Scientist: The target is a DUF2507 domain-containing protein from Limosilactobacillus, with this sequence: MSQESYNRFINSKRGLASSTLRDVLLPALLGKETNGISYWIGKDIARQYPVASVDELITLTKQLGFGDLSLRKTGRNQKLYRLGGPVVNERLAIDHEKVSFDLEAGFLAMETEFRVGAAAEADIVDRRRSSIDIVVQHDPADADDSQAEIARFIHLQGDEPTSEKKSKKKLGKKKE

The starting minibinder is: SAEEYAEKVRILRVALRGIGEPEANRFLDENEDATPSEFIEALIPFYHEKAAREGKLRNRRRQ

A model of the two together, with the target as the first chain:
């Protein structure tokens, strides 16, 4: 199911990262509940696309249209991510103080939970001009039933670390 | 307007269905006949219940 859902999503024109949905429609319908519910929607998205590595997480985050993710620091029970790039820059330019990244936070928390096998939660800890920082913390003593789903990691299309660059360069060399 | 509100709710239903999460799909099925406002009124406690079940780690994060 999860792999089939990912394949269907990648072949669809309906991006879940739509600014109209996230920045206009959800606040209009949910009001003050928007950020909290967005966080849990992000976790639901992650449950459909569990990935086994940070490299795959970076790839998936871009494919879902959330932005350009990088891992800035790894601590004992935490990871500091930065989310940036054109998608994030455009959203921040609309309303730097009000656009929500709680959906992305929930997504990162749940994906981290799959990899570490323990409950994880995330917070936005910095809003820069063109990027945000999200910390994900986990508690190794708090095992989660979702660990049984770790074995169902999906395989990403074009998930090699240099897939865009590799396919372009490979095709050029091979076709000469 | 009421028509714009109903259309926004329809779009949200489609987006949630597109995620494919089984618990959310059951919620959508159970509320298939809900009016737009009834759907939102049911959706909020649905996610609050999920948050209550899964909020244990947030309470431990020393914030």
């Amino acid at each position: 199911m999860s792999q089939e859902s990912y394949n269907r999503f990648i072949n669809s024109k309906r991006g879940l990262a739509s600014s109209t949905l996230r920045d206009v429609l959800l606040p209009a319908l949910l009001g003050k509940e928007t950020n909290g519910i967005s966080y849990w929607i992000g976790k639901d998205i992650a449950r459909q696309y569990p990935v086994a590595s940070v490299d795959e997480l970076i790839t998936l985050t871009k494919q879902l249209g959330f932005g350009d993710l990088s891992l800035r620091k790894t601590g004992r029970n935490q990871k500091l991510y930065r989310l940036g790039g054109p998608v994030v820059n455009e959203r921040l330019a609309i309303d730097h103080e009000k656009v929500s990244f709680d959906l992305e936070a929930g997504f990162l928390a749940m994906e981290t939970e799959f990899r570490v096998g323990a409950a994880a939660e995330a917070d936005i800890v910095d809003r820069r001009r063109s990027s945000i920082d999200i910390v994900v913390q986990h508690d190794p003593a708090d095992a989660d039933d979702s660990q049984a789903e770790i074995a169902r990691f999906i395989h990403l299309q074009g998930d090699e670390p240099t897939s865009e660059k590799k396919s372009k360069k490979k095709l050029g060399k091979k076709k000469e | 307007s009421a028509e714009e509100y109903a259309e926004k709710v329809r779009i949200l239903r489609v987006a949630l269905r597109g995620i494919g999460e089984p618990e959310a799909n059951r919620f959508l099925d159970e509320n298939e006949d809900a009016t737009p406002s009834e759907f939102i009124e049911a959706l909020i406690p649905f996610y609050h219940e999920k948050a209550a079940r899964e909020g244990k780690l947030r309470n431990r994060r020393r914030q």

All structures and binding effects here are computed, not measured.

Would you expect L12W+L57Q to loosen this binder's hold on the target?

Colleague: Yes, the predicted hold loosens greatly, with no reliable binding arrangement. The binder's L12 sits on helix 1 against target L26 and L29, where tryptophan may be too bulky. Its loop residue L57 only grazes target D142, making that substitution the less likely cause.

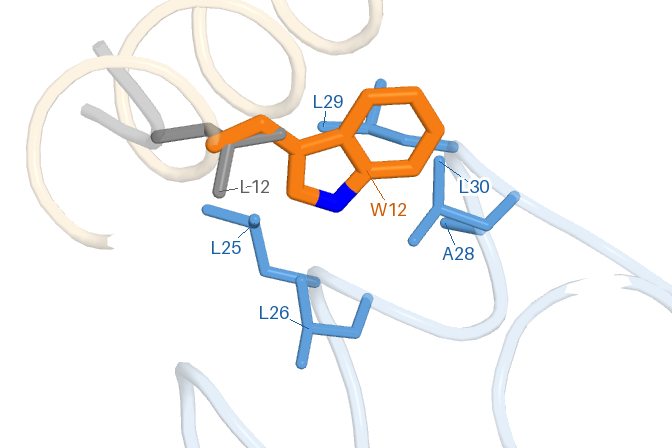
L12W overlaid near target L26 and L29, with the old side chain gray, the new one orange and target residues blue. The close-ups each come from a single predicted structure, whose polar contacts are dashed; the description keeps to bonds found in a majority of the models.

Scientist: Does K50R+L57W leave binding intact?

Colleague: Yes, and predicted binding improves. On binder helix 3, arginine keeps lysine's salt bridge to target D44, while W57 finds no stable partner. These contacts don't explain the gain. This mutant becomes the template, the design that further substitutions build on.

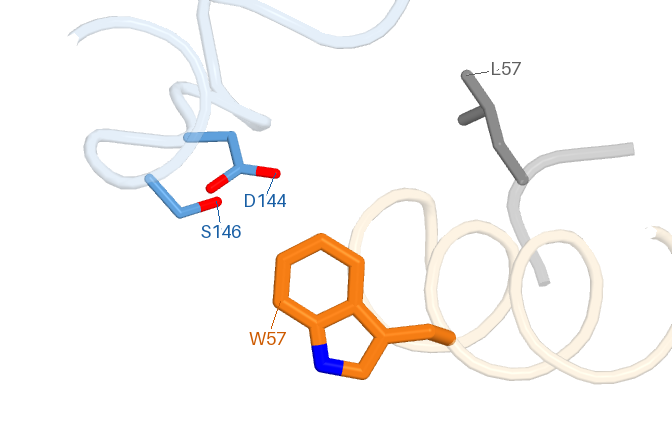
L57W with target D144 and S146.

Scientist: How does S37K+R62L alter the way the binder recognises the target?

Colleague: Predicted recognition improves, and both substitutions join the template. Neither position 37 on helix 3 nor 62 in the tail touches the target steadily, before or after, so the reason is unclear.

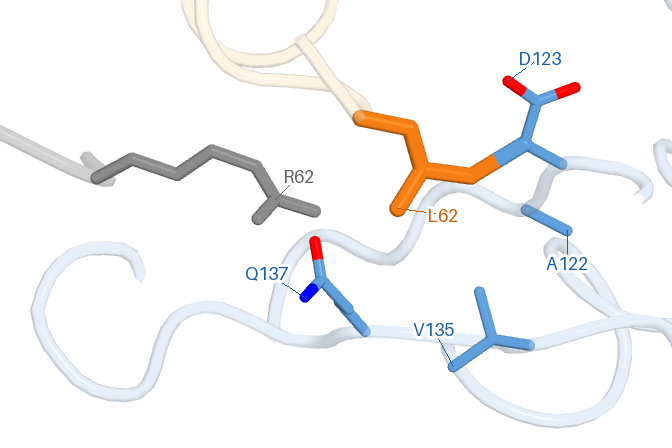
R62L with target A122, D123 and Q137.

Scientist: What happens to binding in the Y5W+E54H mutant?

Colleague: It likely drops sharply, and no dependable complex emerges. The binder's Y5, on helix 1, rests on target L29. Its E54, on helix 3, lies against target W40 and pairs with K43 and R47. Histidine lacks that negative charge, though the larger ring at 5 could also hurt.

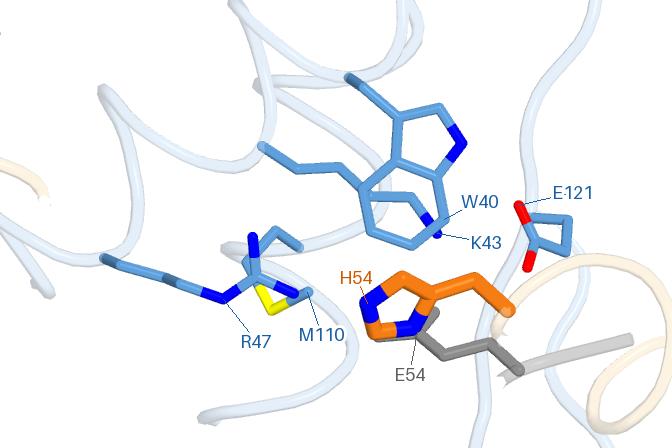
E54H overlaid near target W40, K43 and R47.

Scientist: What does E54I+R61Y do to affinity?

Colleague: It lowers predicted affinity greatly, again leaving the binder's placement uncertain. Isoleucine cannot make E54's salt bridges either. The tail's R61 leans on target Y39, hydrogen-bonds to the A122 backbone and pairs with D123, a charge pairing tyrosine cannot supply. Either loss could matter.

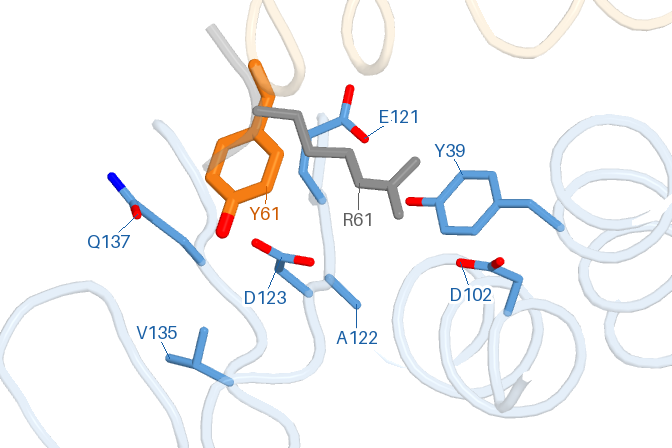
R61Y with target Y39, A122 and D123.

Scientist: Would you expect E21D+A24T to weaken the hold?

Colleague: No, the modelled hold tightens, and this becomes the template. On binder helix 2, A24 only brushed target D44, whereas threonine's hydroxyl hydrogen-bonds to it. In the preceding loop, the shorter D21 stays beside D44 but loses contact with target Q48. The binder's L62 also settles on target W40. The hydrogen bond plausibly helps, but its share isn't isolated.

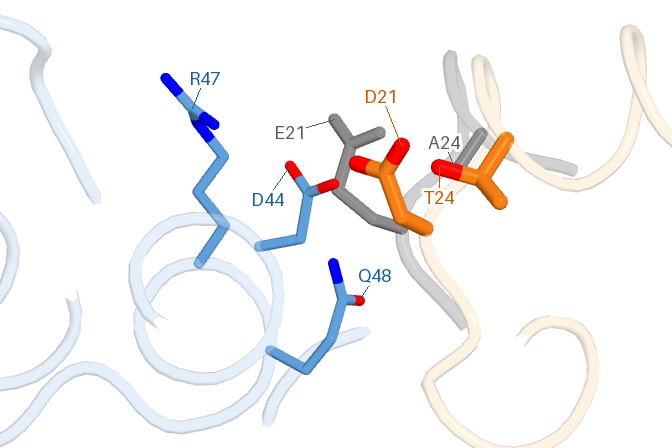
E21D+A24T with target D44, R47 and Q48.

Scientist: Does binding survive E3A+V14I?

Colleague: Yes, it is essentially untouched in the predictions. These helix 1 positions make no lasting target contact with either old or new side chains. The template stays.

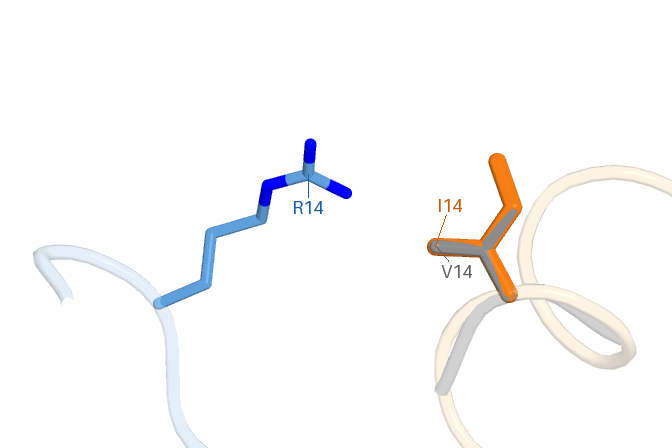
V14I with target R14.

Scientist: How does I40A+A51V affect recognition?

Colleague: Predicted recognition gets much worse. On helix 3, the binder's I40 covers target L29 and L30, which alanine doesn't reach. V51 still touches target W40, as alanine did, but the binder shifts and its R61 and L62 lose contacts. Lost hydrophobic packing is a likely cause, though valine's bulk may contribute.

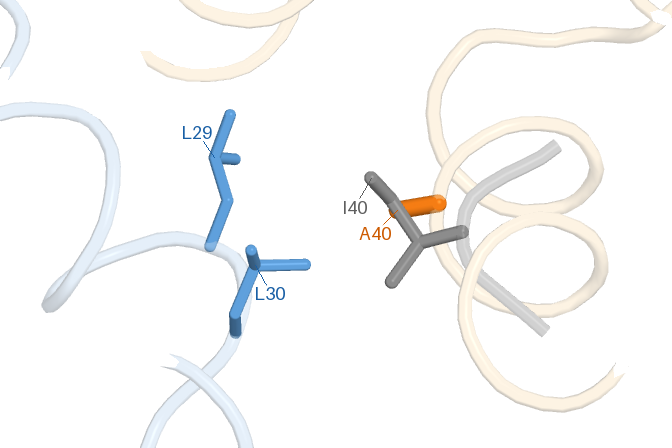
I40A with target L29 and L30.

Scientist: What happens to binding with R58H+R60W?

Colleague: It likely stays put, so the template does too. In the tail, R58 barely reaches target E121, while histidine contacts target W40 and A119 and hydrogen-bonds to E113 and E121. W60 trades a salt bridge with target D123 for packing against E121 and D123. Extra contacts need not bring a net gain.

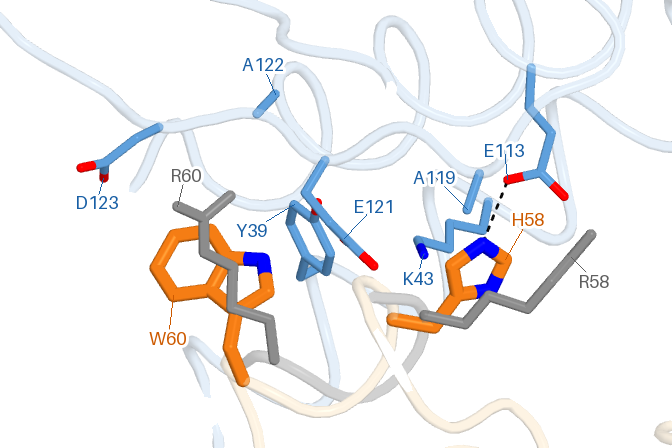
R58H+R60W with target E113, A119, E121 and D123.

Scientist: What does L43Y+L62F do to affinity?

Colleague: Predicted affinity falls. On helix 3, L43 just skims target L30, while tyrosine reaches target I37. F62 loses leucine's contacts with target G36 and W40. The binder moves, pulling its L12 off target L26 and its L16 and Y47 off target I41. The larger rings may disturb the fit.

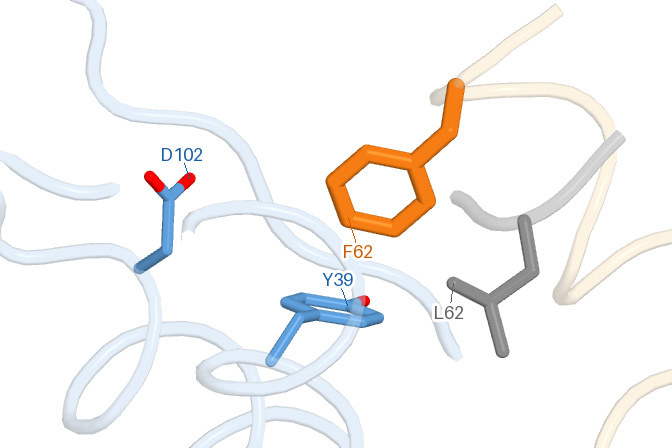
L62F with target Y39 and D102.

Scientist: Would you expect I44R+N59W to loosen the hold?

Colleague: Yes, it is predicted to loosen. The binder's I44, on helix 3, lies against target E33, and arginine keeps that contact and adds a salt bridge. Tail position 59 has no steady partner either way. The contacts don't account for the decline.

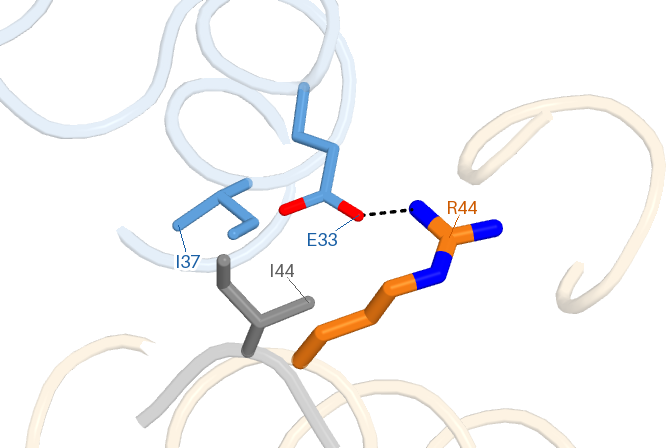
I44R with target E33 and I37.

Scientist: Does D21N+R58G leave binding intact?

Colleague: Yes, computed binding is about the same, and the template is kept. Asparagine still touches target D44 without the like charge, and glycine gives up only a glancing contact with target E121. Neither feature seems decisive, unless the effects cancel.

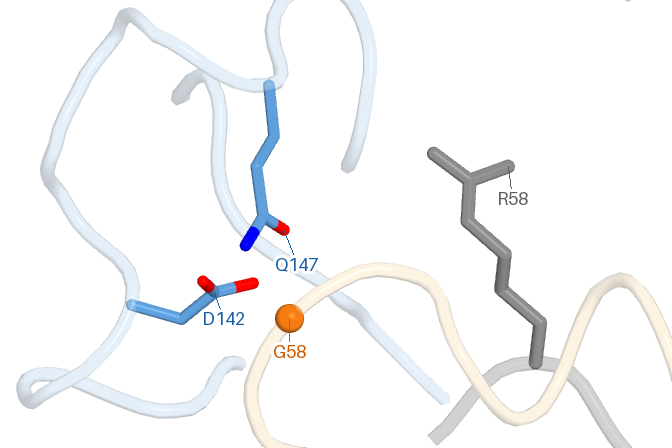
R58G with target D142 and Q147.

Scientist: How does L43Q+R50Q alter recognition?

Colleague: It worsens severely in the predictions, with no convincing complex. The template's R50 lies on target W40 and pairs with D44, a salt bridge neutral glutamine cannot form. L43 hardly touches the target, but a polar replacement might unsettle the binder's own packing.

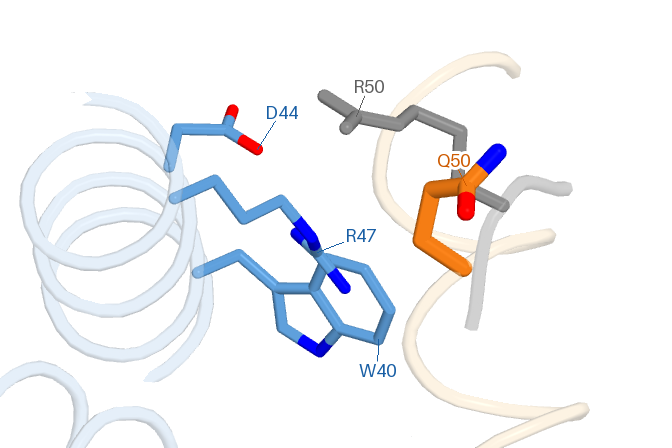
R50Q overlaid near target W40, D44 and R47.

Scientist: What happens to binding in the R50K+L62R mutant?

Colleague: It likely goes down. Both substitutions restore starting residues, and the binder shifts. K50 keeps the salt bridge to target D44 but loses W40, while R62 loses target G36 and W40. This suggests that covering the tryptophan matters, without showing which position matters more.

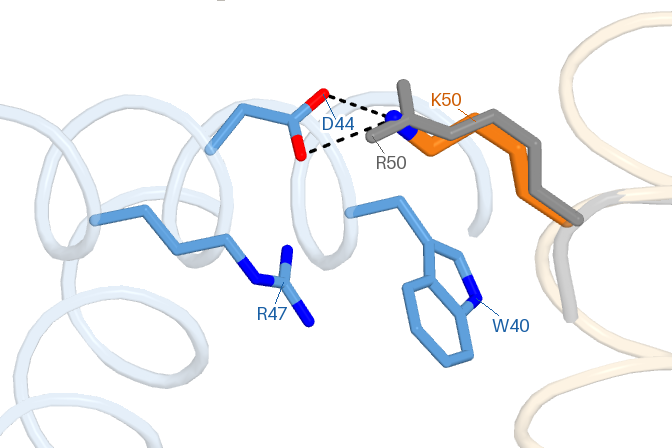
R50K with target W40, D44 and R47.

Scientist: What does Y47E+A51K do to affinity?

Colleague: Predicted affinity plunges, and the binder finds no reliable position. Its Y47, on helix 3, spans target I37, W40 and I41, and its A51 sits against W40. Both substitutions put charge on a hydrophobic patch, which probably suits it poorly.

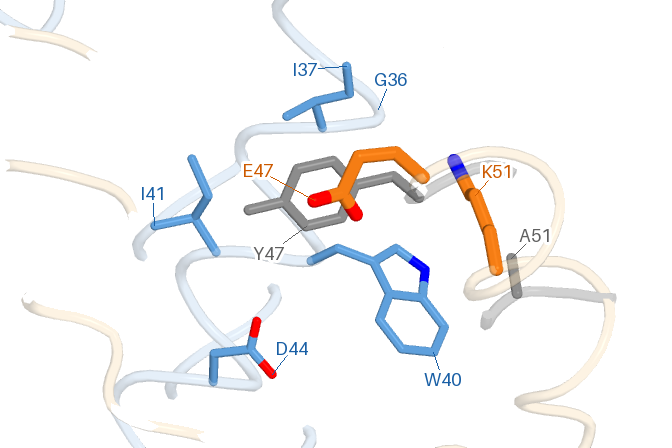
Y47E+A51K overlaid near target I37, W40 and I41.

Scientist: Would you expect L16V+R58A to weaken the hold?

Colleague: Yes, the predicted hold is far weaker. On helix 1, the binder's L16 reaches target I41, and the shorter valine doesn't. A58 gains contact with target W40 and a backbone hydrogen bond to E121, while the binder's L62 leaves W40. Since mutants with histidine or glycine at 58 held steady, L16V is the likelier cause.

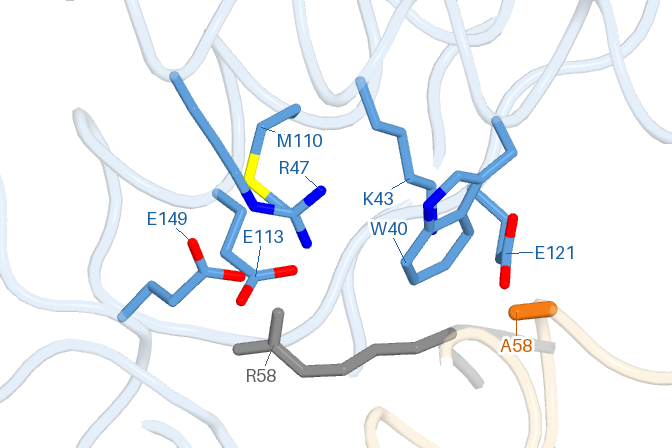
R58A with target W40, E113 and E121.

Scientist: Does binding survive L12E+R61I?

Colleague: No, predicted binding is badly impaired, with no trustworthy arrangement. Glutamate brings charge to where the binder's L12 meets target L26 and L29. Isoleucine cannot reproduce R61's salt bridges, now to both D102 and D123 of the target. Either could be responsible.

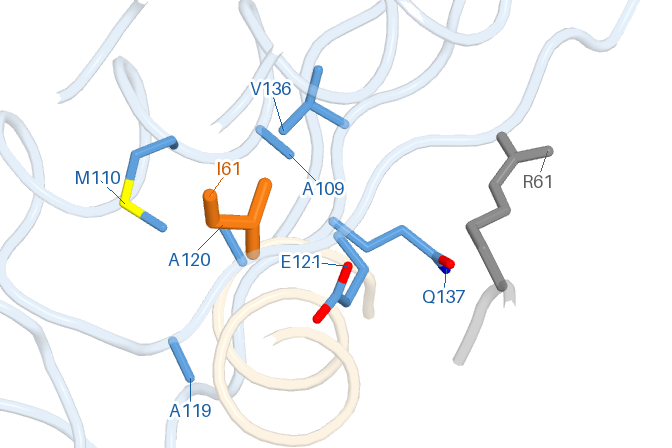
R61I overlaid near target A120, E121 and Q137.

Scientist: How does K8Q+Y47Q change recognition?

Colleague: Modelled recognition deteriorates sharply, and the complex is again uncertain. On helix 1, the binder's K8 lies along target L25 and L29, presumably using its long hydrocarbon stem. Glutamine is shorter, and at 47 it offers no ring for target I37, W40 and I41. Both mutants lacking Y47 fare badly, though each carries another substitution.

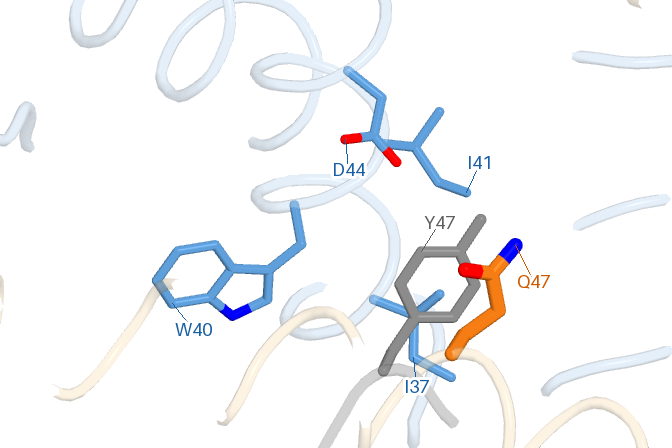
Y47Q with target I37, W40 and I41.

Scientist: Which design comes out best overall?

Colleague: The template carrying E21D+A24T+S37K+K50R+L57W+R62L. It is predicted to bind far better than the start, with a confidently modelled interface in which its W57 now contacts target E121 and D139. Its sequence is: SAEEYAEKVRILRVALRGIGDPETNRFLDENEDATPKEFIEALIPFYHERAAREGKWRNRRLQ

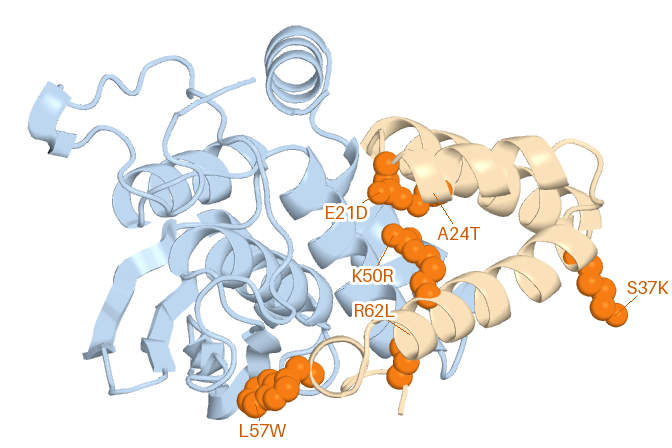
The final complex, with the target pale blue, the binder pale orange and side chains that differ from the start as orange spheres.

Scientist: What does this target want from a binder?

Colleague: The predictions favor well-fitted hydrophobic packing, although paired substitutions leave each position's role an inference. Binder Y5, K8, V9, I11, L12 and I40 cover the target's leucines at 25, 26, 29 and 30. Leucine at binder 16 and an aromatic at 47 meet target I41, while a small residue at 51, arginine at 50 and leucine at 62 surround target W40.

Around that core, they favor binder R50 and a hydrogen-bonding T24 facing target D44, an acidic 54 facing target R47, and arginine at 61 facing target D102 and D123. Binder positions 3, 14, 58 and 60 appear more forgiving.

They argue against charge at binder 12, 47 or 51, extra bulk at 12, shorter side chains at 16 or 40, and removing the charges at 50, 54 or 61. An added salt bridge, as at binder 44, does not guarantee better predicted binding.